An antibody Fv against a DUF2835 family protein

The target, a DUF2835 family protein from Alteromonadaceae or possibly one domain of it, had this sequence: MSQTYFFSLDVSIQECEQLYTGLHHTVTATAHNGLRVQLPSANLRKFIKPNGIKGVFCMIVDSHNKIQSFQQVK

The starting antibody Fv had this one: VH: EVQLVESGGGLVQPGRSLRLSCTTSGFTSKAYFMSWFRQAPGKGLEWVGFIRSLDDVKTAEYAAFVKGRFTISRDDSRSIAYLQMTSLKPEDTAVYYCSRGEISRADSIYWGQGTLVTVSS VL: DILMTQTPLSLSVTPGQPASISCKSSQSLLHSDGKTFLYWYLQKPGQSPQLLIYEVSNRASGVPERFSGSGSGTDFTLKIRRVEAEDVGVYYCMQDYDLPYTFGQGTKVEIK

Co-folded model of the target and the binder:
Amino acid sequence: MSQTYFFSLDVSIQECEQLYTGLHHTVTATAHNGLRVQLPSANLRKFIKPNGIKGVFCMIVDSHNKIQSFQQVK
Amino acid sequence: EVQLVESGGGLVQPGRSLRLSCTTSGFTSKAYFMSWFRQAPGKGLEWVGFIRSLDDVKTAEYAAFVKGRFTISRDDSRSIAYLQMTSLKPEDTAVYYCSRGEISRADSIYWGQGTLVTVSS
Amino acid sequence: DILMTQTPLSLSVTPGQPASISCKSSQSLLHSDGKTFLYWYLQKPGQSPQLLIYEVSNRASGVPERFSGSGSGTDFTLKIRRVEAEDVGVYYCMQDYDLPYTFGQGTKVEIK
Repeated sequence: MSQTYFFSLDVSIQECEQLYTGLHHTVTATAHNGLRVQLPSANLRKFIKPNGIKGVFCMIVDSHNKIQSFQQVK
Repeated sequence: EVQLVESGGGLVQPGRSLRLSCTTSGFTSKAYFMSWFRQAPGKGLEWVGFIRSLDDVKTAEYAAFVKGRFTISRDDSRSIAYLQMTSLKPEDTAVYYCSRGEISRADSIYWGQGTLVTVSS
Repeated sequence: DILMTQTPLSLSVTPGQPASISCKSSQSLLHSDGKTFLYWYLQKPGQSPQLLIYEVSNRASGVPERFSGSGSGTDFTLKIRRVEAEDVGVYYCMQDYDLPYTFGQGTKVEIK
């Protein structure tokens, strides 16, 4: 069974440096349901803007905890 | 020293296509944004879109007026960014500028000299 | 879209006198990290835009000290303490807080 998580991110451009310098492979975020999830840095790099990353995201994982989709919804 | 040079502008008829090139040199950062801006004659500046260059990420964002008509791409091996324009309209007539901003460096923003695109019958 | 409104749209200044340009945004440009995403550009006649001020008040490299920026939230000001002949051109405020990135209409500065 797949699982869907929604979470809000508000990451400064300075904090985004860790996503593309290889210092951190994952980022821990709290989903809207309160569950803490680890997000691969590679999935976040796609959303970096000059002001960082800001928005609401939807992540769908399969029964083996593999990410099936990672999208900004707001 | 860093340099950006746009090329490929010219006179084209409405409905036709044109590809602009932005050749860059002297940059050492591998994490940056390449942007396109435009300026209609006698008018203000308008953002067209940008493409990310972040390791393996090459995704782009566009202004709404583009409506799928323009595509931004890049060739890192040749240090060139492209603006592919299709379905050109007279209102697309402008000087087009490429710009490169180094990520995490708000003061590291560089512009080319611009290339004129005229869309007219 | 974030609307950027500049006033005045045209300004004639006697050399050596101060000039002031206002820029108002339709929403706050302040990010939660404390940075404000407001920039000033100068486009001299026949040239491409050049960065003058980044993040409200920081002068870009090589920009003379007579240029200063101030403001917060939605209201911003560019000041030229003593205008010189080389300062003629069109000044634009710009935001990259949110997509699409937008510019003010421009303020043309001329020497009387």

The site combined a target helix bearing I13, Q14, E17 and Y20, a second bearing R45, K46 and F47, and the loop from I48 to N51, with D10, S12 and K54 alongside. Binder residues carry the prefix VH or VL, unprefixed residues belong to the target, and numbering runs sequentially along each chain. All structures and binding changes were computed, and none was measured. Each candidate was built on and compared with the template, the best design up to that point.

The first candidate, VH F33L with VL L99Q, was predicted to bind worse and was dropped. In the template, VH F33 lay against target I48, K49 and P50, and VL L99 against K49. Both replacements thus reduced the hydrophobic surface facing one loop. The candidate could not be placed reliably on the target, so its contacts offered no explanation.

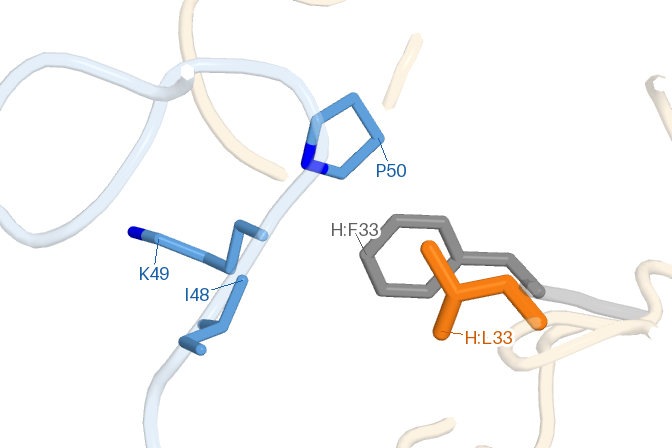
VH F33L, overlaid on the earlier pose beside target I48, K49 and P50, with the old side chain gray, the new one orange and the target blue. In every panel, a dashed line is a polar contact in that particular model; the text follows the consensus of the predictions, so the two can differ.

For VH D55E with VH S104H, the computed verdict was essentially unchanged binding, and the template stayed. VH D55 had formed a salt bridge with target R45, whereas the longer glutamate only grazed Y20. The histidine kept the serine's hydrogen bond to Y20 and added packing against I13, Q14 and Y20. A loss and a gain may have cancelled.

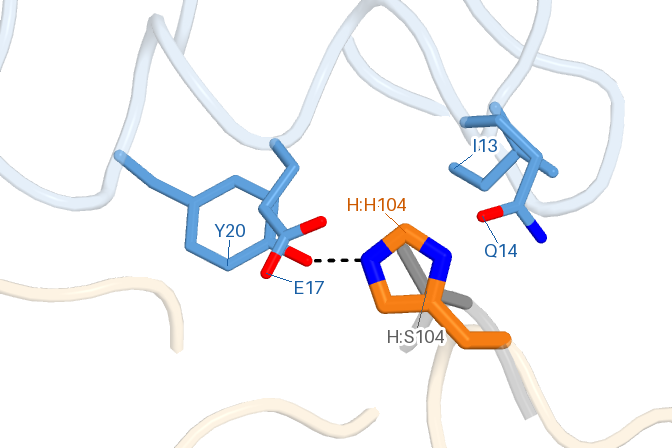
VH S104H with target I13, Q14, E17 and Y20.

Introducing VH R52I and VL K35N lowered predicted binding, and neither was retained. VH R52 had hydrogen-bonded to the backbone of target K46 and I48 and rested against K46 and F47, while VL K35 had just brushed Q14. An isoleucine side chain cannot donate hydrogen bonds, but without a dependable pose the cause remained open.

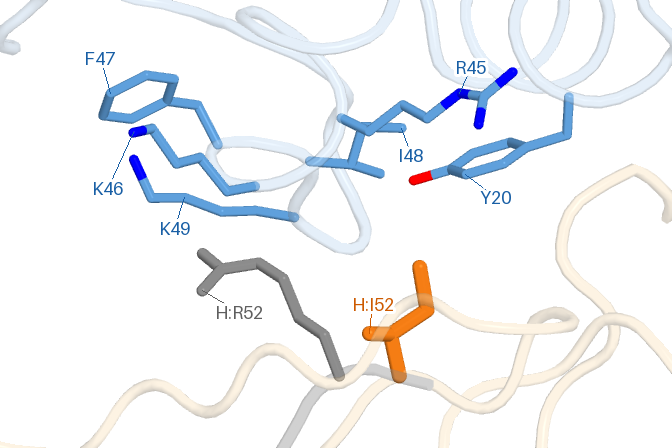
VH R52I with target Y20 and R45 through K49.

With VH R52I and VH D56N together, binding was expected to fall below the template's, which remained in place. Besides removing the arginine, this pair neutralized an aspartate that had formed a salt bridge with target R45. Again no trustworthy pose emerged, and the two effects could not be separated.

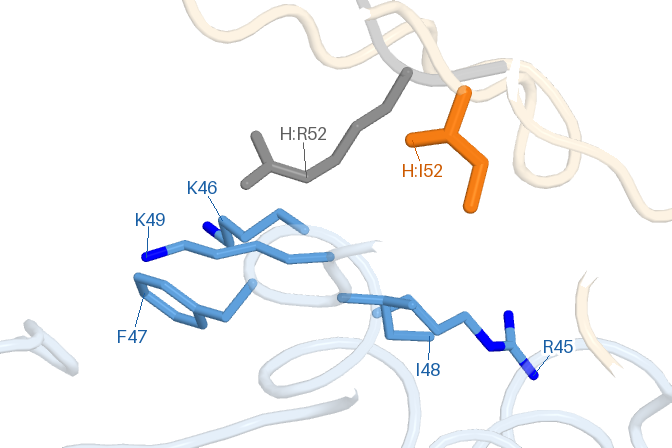
VH R52I with target R45 through K49.

VH G101R with VL L99D greatly strengthened modelled binding, and this candidate became the template. VL L99 had merely packed against target K49, but the aspartate formed a salt bridge with it. The glycine had made no lasting contact, and the arginine reached P50. VH F50 and VH E61 also gained packing on K49, and VL D96 on P50, while VH S104 lost its hydrogen bond to Y20. Pairing the lysine with an acid was a plausible source of the gain, although neither replacement was tried alone.

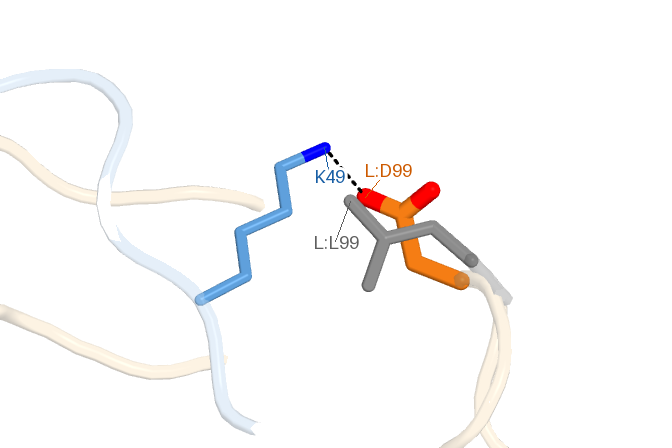
VL L99D with target K49.

The VH F33L and VH S104V candidate was predicted to bind far worse and was discarded. Leucine still touched target K49 and P50 but lost the phenylalanine's contact with I48. Valine packed on E17, where serine had skimmed Q14 and Y20. Elsewhere, VH D56 and VH V57 let go of R45, though VL gained contacts with S12 and Q14. Both candidates carrying VH F33L had fared poorly, suggesting that the broad ring suited this loop, but each also had another replacement.

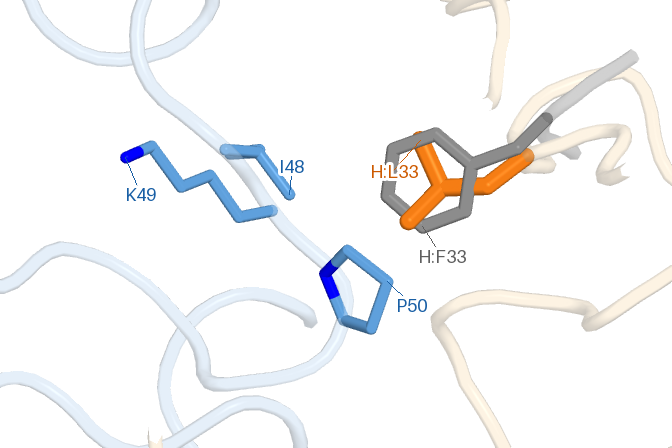
VH F33L with target I48, K49 and P50.

For VH R52L alone, the estimate was that binding stayed about the same, so the arginine was kept. Leucine gave up the hydrogen bonds to the backbone of target K46 and I48 and only lightly touched R45 and I48. Neighbours may have compensated: VH T59 bonded to the K46 backbone, VH L54 shifted from I48 to R45, and VH F33 reached I13. The well-connected arginine was therefore replaceable in this setting.

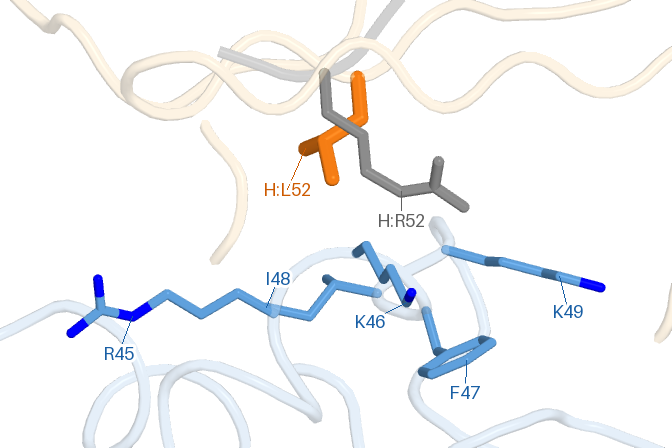
VH R52L with target R45 through K49.

Introducing VL Y97W and VL Y101N reduced predicted binding, leaving the template as it was. Tryptophan preserved the backbone hydrogen bond to target N51, but it only packed on K54, to which tyrosine had hydrogen-bonded. The small asparagine lost the contact that VL Y101 had made with P50. Aromatic rings sit well against proline, so either loss could have mattered.

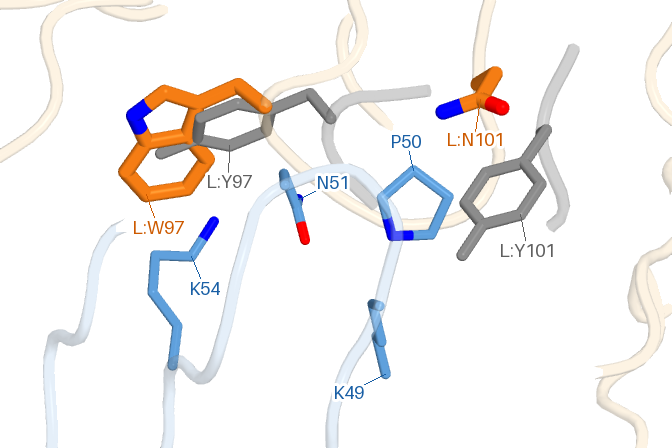
VL Y97W and VL Y101N with target K49, P50, N51 and K54.

When VH R52L was combined with VL Y101E, binding was expected to decrease, and the pair was set aside. The leucine behaved much as before, while glutamate scarcely reached target P50, which the tyrosine had covered. Because VH R52L alone had been neutral, this comparison pointed to VL Y101E. A charged side chain was probably a poor substitute for a ring against the nonpolar proline.

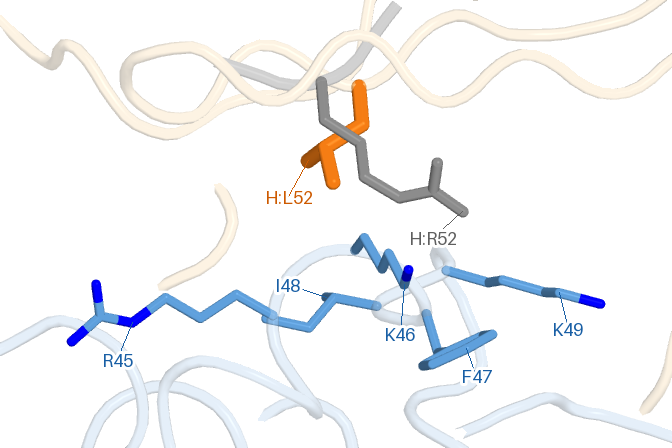
VH R52L with target R45 through K49.

VH R52S with VL K35Y sharply weakened modelled binding and was not carried forward. Serine was probably too short to make the arginine's bonds to the target backbone, and tyrosine put a bulky ring where lysine had grazed Q14. No credible pose was found, so contacts could not apportion the loss.

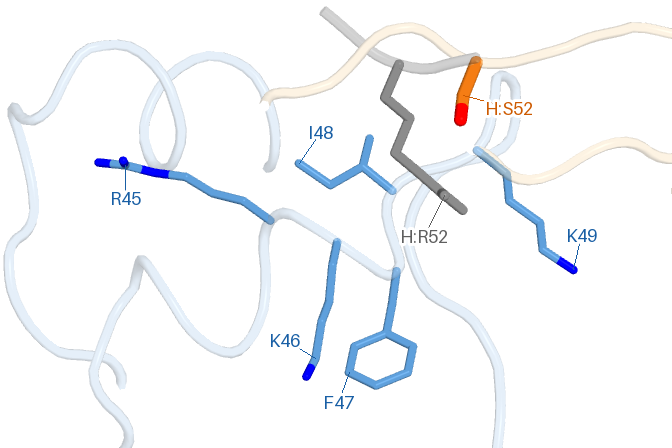
VH R52S with target R45 through K49.

The VH D56H and VL S32T candidate brought neither gain nor loss in predicted binding, and the template stood. Threonine, which also carries a hydroxyl, kept the serine's hydrogen bond to target D10. Histidine lost the aspartate's salt bridge with R45 and found no steady partner, while VH L54 gained packing on R45. That bridge appeared dispensable here.

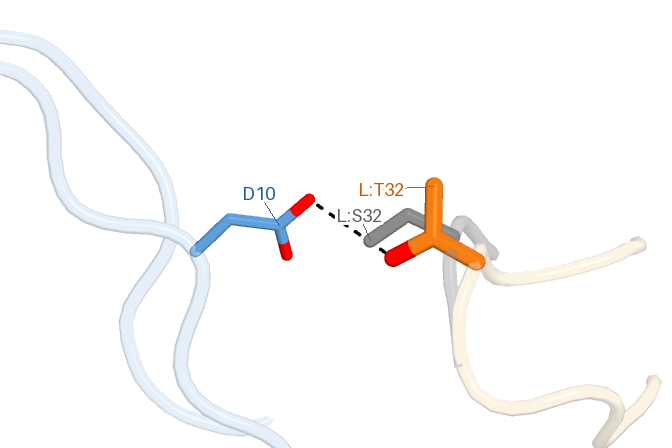
VL S32T with target D10.

For VH S104P, the calculation suggested stronger binding, and it became the new template. Serine had only brushed target Q14 and Y20, whereas proline packed on I13. VH E61 also exchanged packing on K49 for a salt bridge, although VL H31 lost a hydrogen bond to the N51 backbone. Proline restricts the backbone and may have held CDR-H3 in a useful shape, which the histidine and valine tried earlier could not do in the same way.

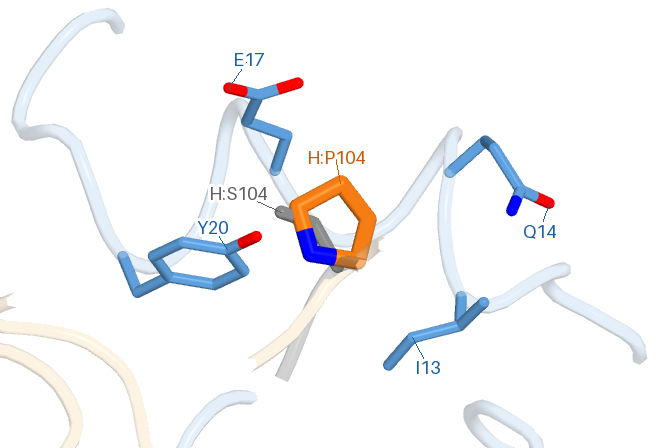
VH S104P with target I13, Q14, E17 and Y20.

Introducing VH I103L and VL F37Y raised predicted binding, and both entered the template. Leucine packed on target I13 and Y20 just as isoleucine had. Tyrosine left the phenylalanine's contact with N51 and lay loosely near S12 and I13. Around them, VH F33 gained I13, VH F50 gained K49 and VH P104 gained E17, while VL S32 and VL Y97 lost hydrogen bonds. The benefit may have come from this wider resettling, since the replaced residues' own contacts did not explain it.

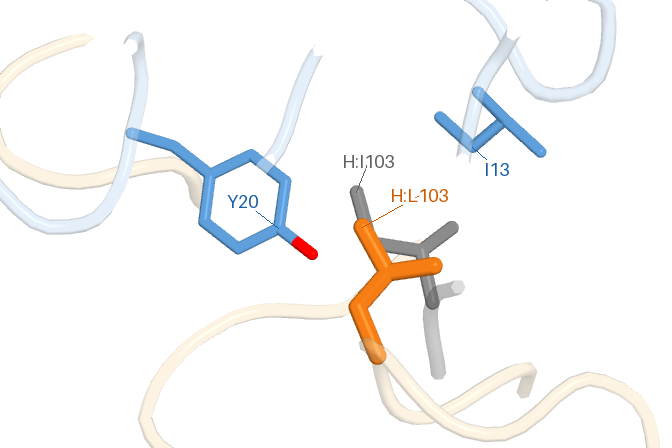
VH I103L with target I13 and Y20.

With VL D96S and VL D98N in place, binding was expected to stay level, and neither was adopted. Serine, like the aspartate before it, was only marginally in touch with target P50 and N51. Asparagine kept the hydrogen bond from VL D98 to N51 but lost its packing on K54. Neither position seemed to need a negative charge.

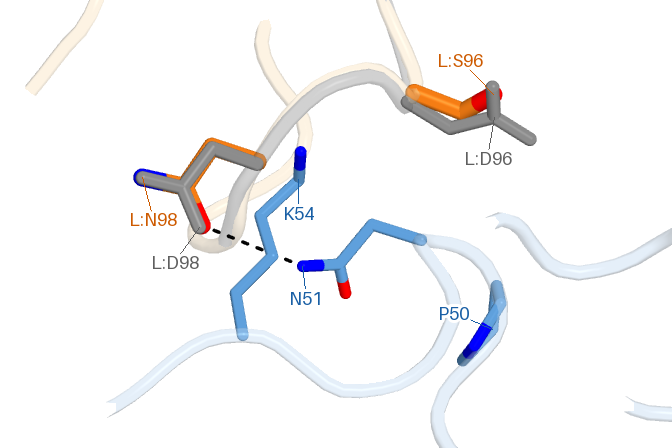
VL D96S and VL D98N with target P50, N51 and K54.

VH R52K with VH D56G weakened modelled binding and was dropped. Lysine maintained the hydrogen bonds to the backbone of target K46 and I48, but glycine lost the salt bridge with R45, and VL K35 lost its hydrogen bond to Q14. Since the bridge had disappeared without cost alongside VH D56H, its loss was an incomplete explanation. Glycine might also have loosened CDR-H2.

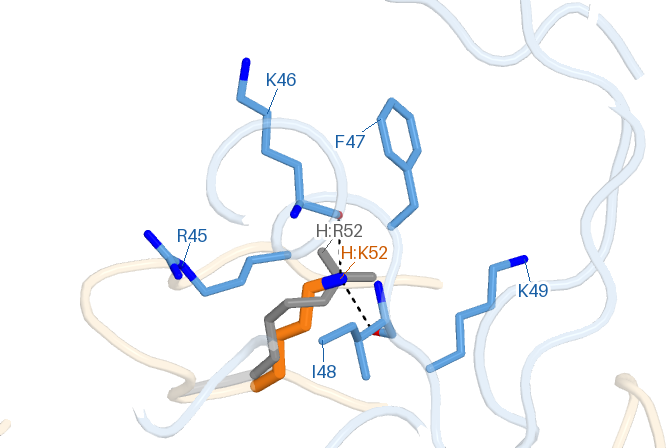
VH R52K with target R45 through K49.

The VL K35L candidate was predicted to bind much worse and was rejected. In this template the lysine both packed on target Q14 and hydrogen-bonded to it, whereas leucine hardly touched it. Other VL contacts shifted too, with VL D98 losing N51 and K54. This lone replacement suggested that the position needed a long, flexible hydrogen-bond donor, consistent with the poor results of the pairs containing asparagine or tyrosine there.

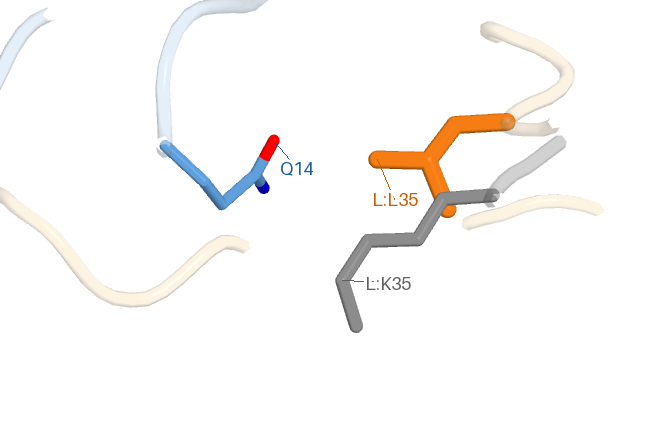
VL K35L with target Q14.

For VH L54F with VH D56Y, the forecast was weaker binding, and the template was unchanged. Phenylalanine kept the leucine's contacts with target Y20 and I48 but lost R45. Tyrosine made no stable contact in place of the aspartate's salt bridge, and VH D55 stopped packing on R45. Stripping several partners from that arginine at once may have caused the decline.

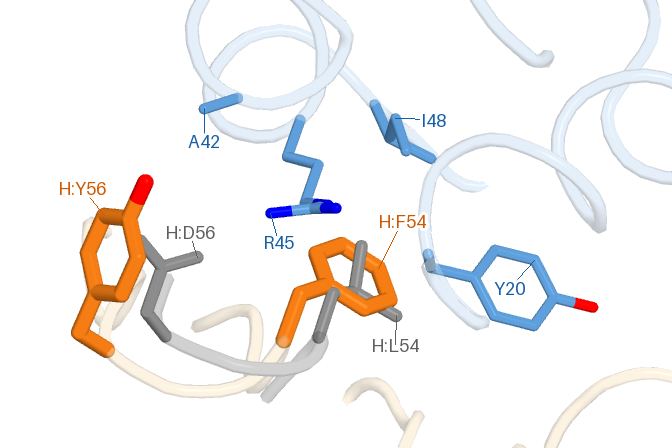
VH L54F and VH D56Y with target Y20, A42, R45 and I48.

The best design overall carried VH G101R, VH I103L, VH S104P, VL F37Y and VL L99D. It had a confidently modelled interface and was predicted to bind far better than the start.

Its sequence was: VH: EVQLVESGGGLVQPGRSLRLSCTTSGFTSKAYFMSWFRQAPGKGLEWVGFIRSLDDVKTAEYAAFVKGRFTISRDDSRSIAYLQMTSLKPEDTAVYYCSRRELPRADSIYWGQGTLVTVSS VL: DILMTQTPLSLSVTPGQPASISCKSSQSLLHSDGKTYLYWYLQKPGQSPQLLIYEVSNRASGVPERFSGSGSGTDFTLKIRRVEAEDVGVYYCMQDYDDPYTFGQGTKVEIK

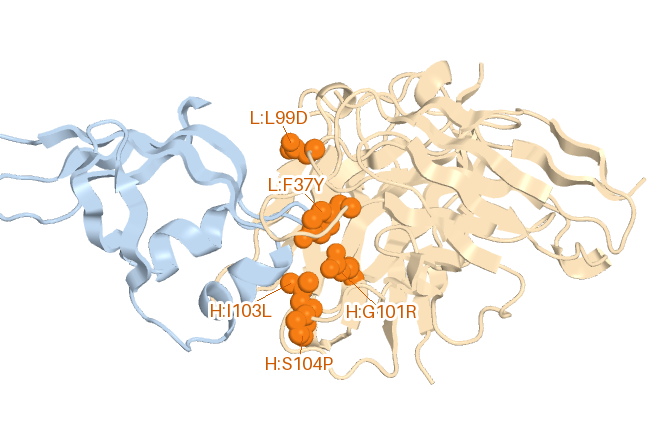
The final complex, with the target pale blue, the binder pale orange and side chains that differ from the start shown as orange spheres.

The predictions favored aromatic cover for the target loop around P50, from VH F33, VH F50 and VL Y101, with acids at VL D99 and VH E61 pairing with K49. On the first target helix they favored leucine at VH 103 against I13 and Y20, proline at VH 104, and lysine at VL 35 for Q14. The two best-supported individual choices there were the proline and the lysine, each tested alone. VH L54, VH D55 and VH D56 surrounded target R45, and VH R52 bonded to the nearby backbone, although single contacts in this region could be lost when neighbours adjusted. The predictions argued against replacing VL K35 with a hydrophobic residue or VL Y101 with a small or charged one and, less certainly, against shrinking VH F33 or crowding the R45 region with aromatic rings.